Sequence changes in a two-helix minibinder against an ASCH domain-containing protein

The target is an ASCH domain-containing protein from the Terrabacteria group, and the site chosen on it poses a mixed chemical problem. Its centre is greasy and aromatic, with F14, L18, L96, F142, I183 and Y187 exposed to a partner. Around that patch lie many basic residues, among them R10, K22, R27, K98, K170 and K179, and between them sit a few acids, E25, E47 and E85. A binder therefore has to cover a nonpolar surface while placing charges of the right sign around it. The structures and the outcomes reported here are all computed from models of the complex; nothing has been measured in an experiment.

Target sequence: MKKEIFLSFRPEFFRPILYGIKKYEYRKRFCMEASTAYLYLSAPLQEVVGIMELGVPVKTRDIIDRYPQESIIHKRTQQCIDAGELFAIPIESLQLYKKPISISTIKQLEPSFHVPRCYSGIQKYKKIYAYLKKQEMYDVEFYNKHDTIYEDNFGMTCKEMELTPEFERKDAAYTNTAKYNMIRCGYVNKK

The starting design is a minibinder of 63 residues. Helix 1 carries acids and a few leucines, helix 2 is rich in isoleucine, leucine and valine and lies over the greasy patch, and a long charged loop forms the C-terminal end. It serves as the first current lead.

Starting design: DDDDELKELREELEEKVESGNATEDEKIAFVLIIIVLRIYAKRRDRDDRDDDDDDDRDDDDRR

Trial 1 makes the mutation R to N at position 38, in helix 2. Predicted affinity decreases. In the current lead, R38 lies against the target's L45 and forms a salt bridge with E47. The model does not settle on a position for N38, so neither contact can be counted on. Asparagine is shorter and uncharged, which probably costs the attraction to E47. The starting design remains the current lead.

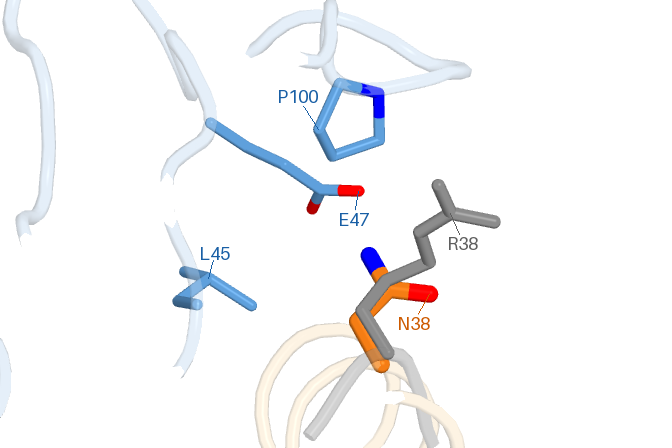
R to N at position 38, with the old side chain in gray, the new one in orange and the target's L45, E47 and P100 in blue. The close-ups each come from a single predicted structure, whose polar contacts are dashed; the text goes by what most predictions agree on, which may be fewer bonds.

Trial 2 makes the mutation D to N at position 52, in the C-terminal loop. Predicted binding is essentially unchanged. D52 hydrogen-bonds to the target's Y40 and Q46, whereas N52 has no lasting contact with the target. The loss of these bonds without a penalty suggests that they contribute little in the model. The current lead is kept.

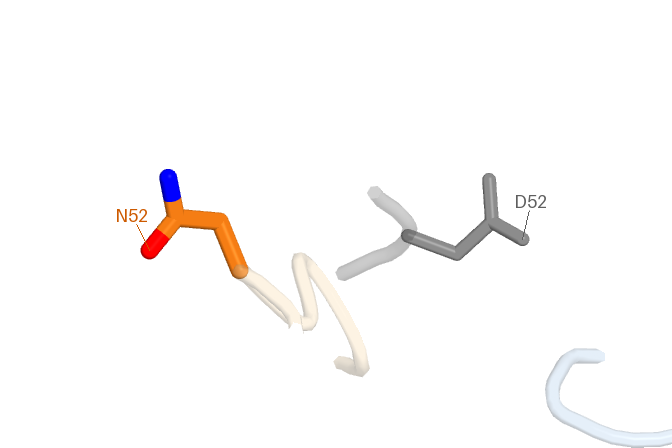
D to N at position 52, with the old binder laid onto the new pose and no target residue close enough to be drawn.

Trial 3 makes the mutation K to V at position 42, near the end of helix 2. Predicted affinity decreases. K42 packs along the target's P44 and L45 and pairs its positive charge with E47. Valine is nonpolar and shorter, and its placement in the model is uncertain. The likely reason for the drop is that valine cannot answer the charge of E47. The current lead stays as it was.

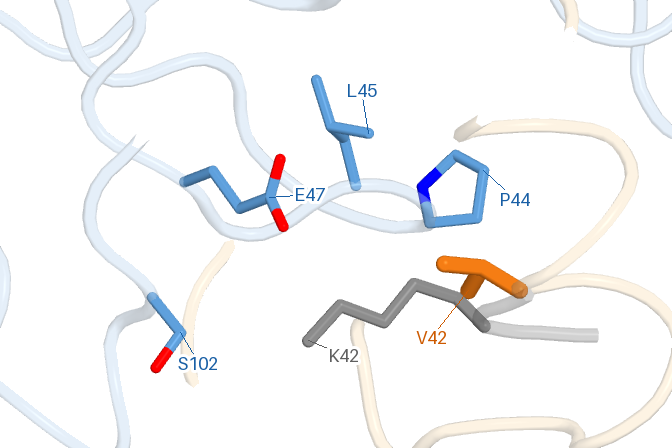
K to V at position 42, with the target's P44, L45, E47 and S102.

Trial 4 makes the mutation I to V at position 28, in the first half of helix 2. Predicted binding is reduced, although the new side chain touches the same target residues as the old one: L18, Y19 and Y174. Valine is one carbon smaller than isoleucine, so it probably fills the space between them less well. Two contacts from helix 1 also disappear, L6 with M182 and E18 with Y138. The current lead does not change.

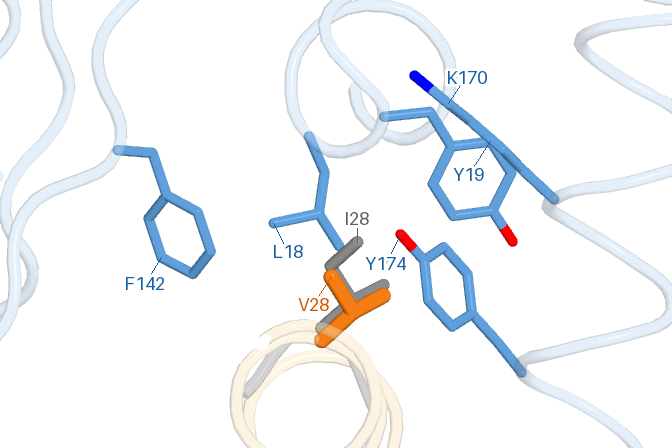
I to V at position 28, with the target's L18, Y19, F142, K170 and Y174.

Trial 5 makes the mutation D to G at position 59, in the C-terminal loop. The prediction shows no real change in affinity. D59 forms a salt bridge with the target's R10 and packs on F13, but it also sits near E12, which carries the same negative charge. G59 has no side chain and keeps only a faint contact with F13. Losing an attraction and a repulsion together may explain the even result. Elsewhere, R38 gains packing on P100, while E14 and E18 lose their contacts with Y138. The current lead is retained.

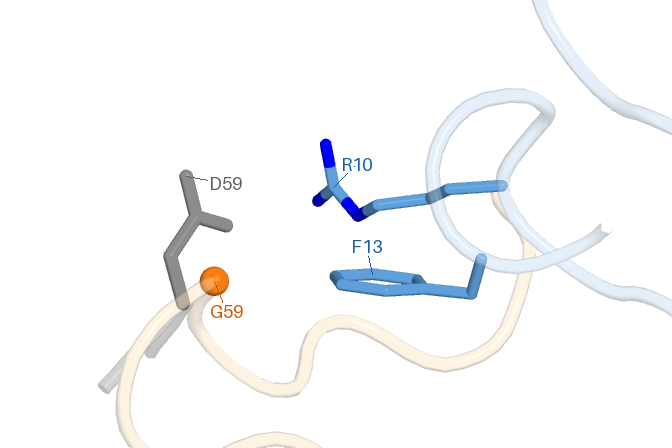
D to G at position 59, with the target's R10 and F13.

Trial 6 makes the mutation F to Y at position 30, in helix 2. Predicted affinity decreases. F30 packs on the target's Y138, one aromatic ring near another. Tyrosine keeps the ring and adds a hydroxyl group, yet the model gives Y30 no dependable position. The added polar group may be poorly accommodated here, though the contacts do not prove it. The current lead holds.

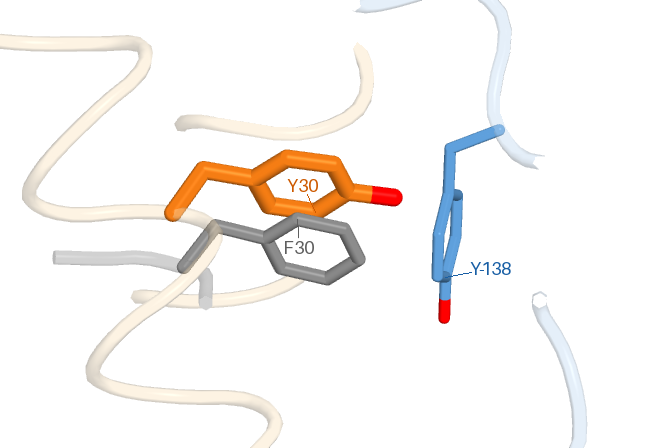
F to Y at position 30, with the target's Y138.

Trial 7 makes the mutation V to Y at position 36, in the middle of helix 2. Predicted affinity increases by a large margin. V36 packs on the target's I183 and Y187. Y36 reaches M182, I183 and G186, and the binder's backbone at this position now hydrogen-bonds to Y187. The larger aromatic side chain probably covers more of this nonpolar surface. Around it, D25 gains a salt bridge with R169 and I28 gains packing on K170, while L6 loses M182, E18 loses Y138 and D25 no longer packs on Y174. The design with Y36 becomes the current lead.

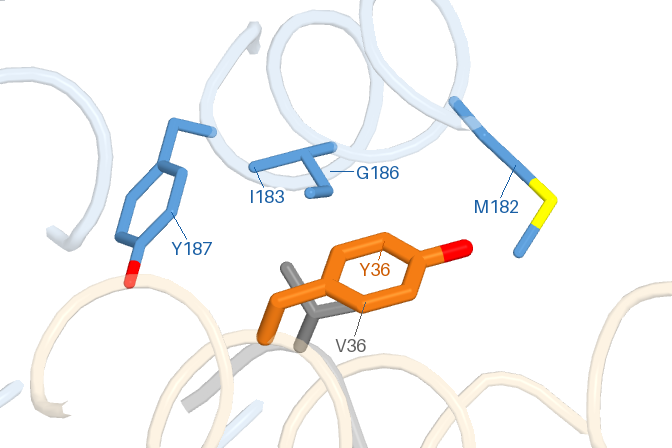
V to Y at position 36, with the target's M182, I183, G186 and Y187.

Trial 8 makes the mutation L to W at position 32, in helix 2, on the lead that carries Y36. Predicted binding is greatly reduced. L32 packs on the target's R15, L18, Y19, Y174 and Y187, and its backbone hydrogen-bonds to Y187. W32 keeps R15, Y19 and Y174 and gains a hydrogen bond to Y19, but it loses L18 and both interactions with Y187. Tryptophan is probably too bulky for a place that leucine fills well. New packing by I39 on P44 and by D59 on F13 does not make up the difference. The lead with Y36 stands.

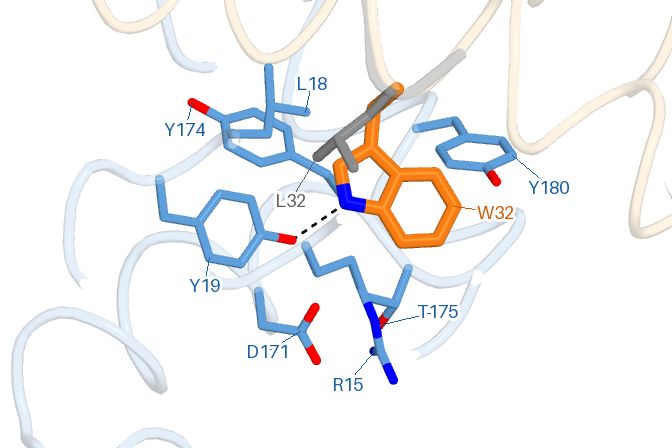
L to W at position 32, with the target's R15, L18, Y19, D171, Y174, T175 and Y180.

Trial 9 makes the mutation I to E at position 34, in helix 2. Predicted affinity decreases sharply. I34 packs on the target's Y138, a nonpolar contact. E34 brings a negative charge instead, and the model cannot place it with confidence. Glutamate is a poor substitute for a greasy side chain, which likely accounts for the loss. The current lead is unaltered.

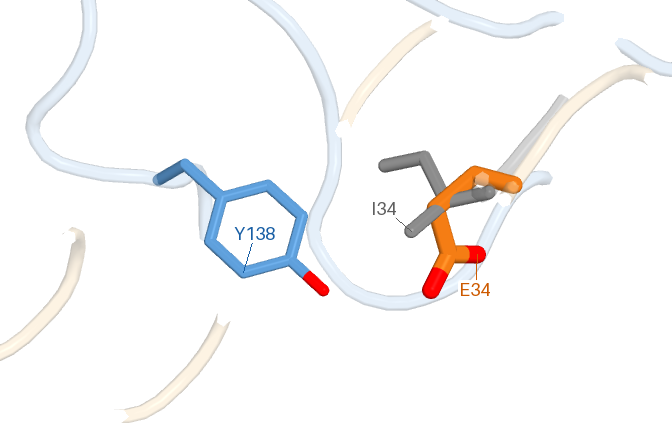
I to E at position 34, with the target's Y138.

Trial 10 makes the mutation R to Q at position 63, the last residue of the binder. Predicted binding falls by a large margin. R63 is among the most connected residues of the current lead: it packs on the target's Y26, C80, G155, M156 and T157, hydrogen-bonds to Q79 and to the backbone of G155, and forms a salt bridge with E85. Q63 retains only the hydrogen bond from its own backbone to K22, and the whole binder shifts on the target. Glutamine is shorter and neutral, so it cannot replace the charge pairing with E85. The current lead carries on.

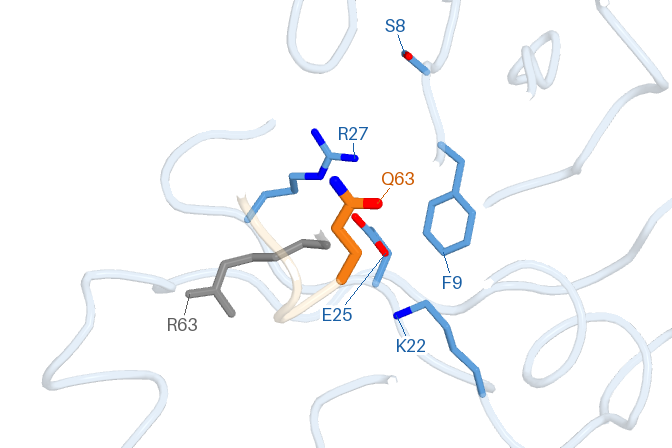
R to Q at position 63, with the old binder laid onto the new pose and the target's S8, F9, K22, E25 and R27.

Trial 11 makes the mutation K to H at position 27, near the start of helix 2. Predicted affinity decreases. K27 packs on the target's V140 and F142; H27 keeps both and adds Y138, so its own contacts do not explain the result. Nearby packing does change: V17 exchanges V140 for Y138, I28 loses K170 and V31 loses F142. Those losses may matter, but the cause remains open. The current lead is not replaced.

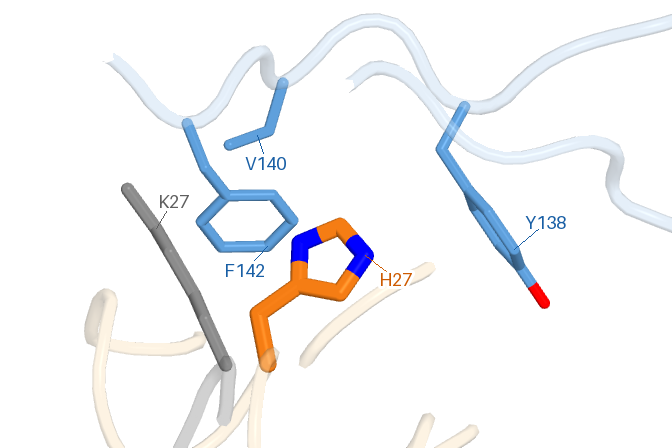
K to H at position 27, with the target's Y138, V140 and F142.

Trial 12 makes the mutation Y to R at position 40, towards the end of helix 2. Predicted binding is improved. Neither side chain has a lasting contact with the target: Y40 has none in the current lead, and R40 has none in the new model. The contacts therefore give no reason for the gain. The design with both Y36 and R40 becomes the current lead.

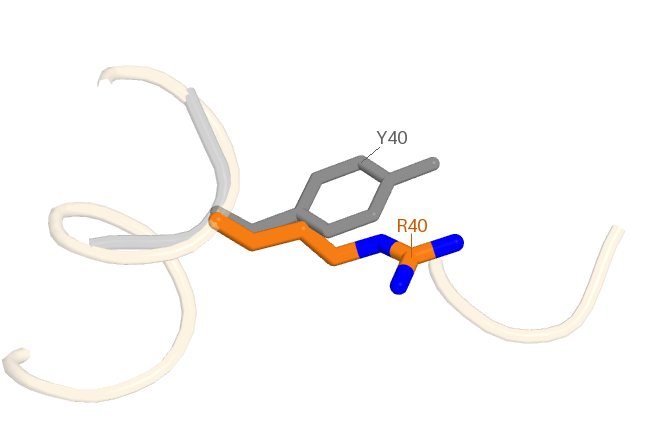
Y to R at position 40, with no target residue close enough to be drawn.

Trial 13 makes the mutation I to Y at position 39, in helix 2. Predicted affinity is far lower. I39 packs on the target's L45 and Y187. The model finds no reliable place for Y39, whose ring is larger and carries a polar group. A compact aliphatic side chain probably suits this spot better. The lead with Y36 and R40 stays in place.

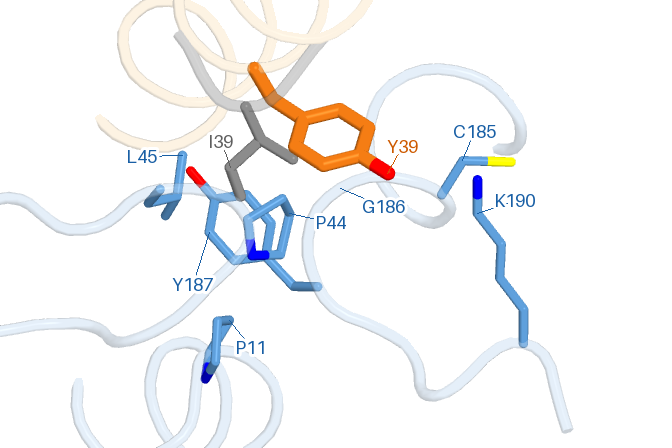
I to Y at position 39, with the target's P11, P44, L45, C185, G186, Y187 and K190.

Trial 14 makes the mutation D to M at position 2, at the start of helix 1. Predicted binding is about the same. D2 forms a salt bridge with the target's K179 and packs on M182. M2 gives up the charge pairing but packs on both residues, and this exchange may roughly balance. In the loop, R57 gains a salt bridge with E25 and R62 gains packing on F9. The current lead is carried forward without the mutation.

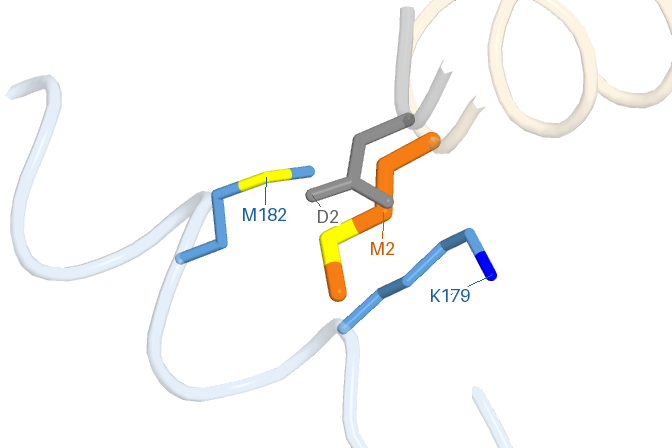
D to M at position 2, with the target's K179 and M182.

Trial 15 makes the mutation E to K at position 5, in helix 1. Predicted affinity decreases. E5 packs on the target's K179 and forms a salt bridge with it. K5 has no steady contact with the target, presumably because two positive charges repel each other. R62 again gains packing on F9, without rescuing the prediction. The current lead is left as it was.

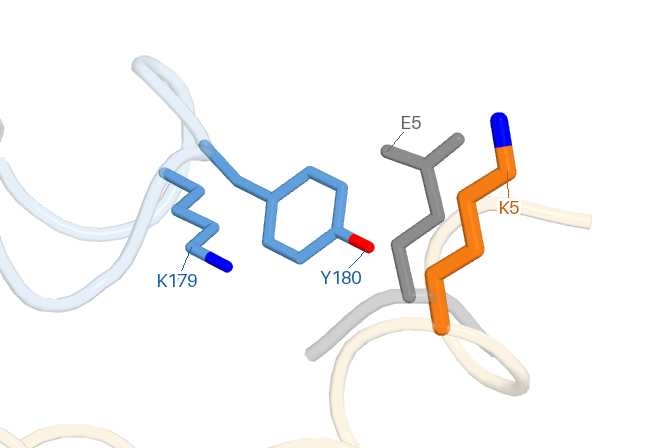
E to K at position 5, with the target's K179 and Y180.

The best design overall is thus the one with two mutations from the start, V to Y at position 36 and Y to R at position 40. Its predicted binding is far better than that of the starting design, and its interface is modelled with confidence.

Final design: DDDDELKELREELEEKVESGNATEDEKIAFVLIIIYLRIRAKRRDRDDRDDDDDDDRDDDDRR

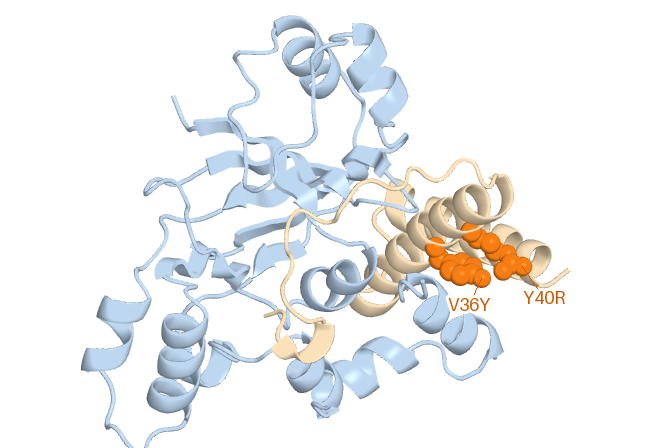
The whole final complex, with the target in pale blue, the binder in pale orange and the side chains that differ from the start as orange spheres.

Taken together, the predictions favor a binder that lays a nonpolar helix over the target's central patch and fits each side chain closely. Position 36 carries the largest gain and favors a tyrosine against M182, I183, G186 and Y187. Its neighbours are less open to change: isoleucine is preferred at 28 and 39, leucine at 32 and phenylalanine at 30. Size alone is no guide, since a larger aromatic residue helps at 36 but hurts at 32 and 39, and a slightly smaller residue hurts at 28. Position 34, facing Y138, favors a nonpolar side chain over a negative charge.

Around the patch, charge has to match. Positive side chains at 38 and 42 suit the target's E47, and an arginine at 63 suits E85 and the surrounding surface. A negative side chain at 5 suits K179. Position 2 also faces K179, yet it accepts methionine as readily as aspartate. The loop positions 52 and 59 tolerate the single changes tried, so their polar contacts seem to carry little weight. Lysine is favored over histidine at 27, and arginine over tyrosine at 40, for reasons the contacts leave unclear. What the predictions advise against is a charge in the nonpolar centre, a bulky ring where an aliphatic side chain already fits, and the loss of a positive charge that faces one of the target's few acids.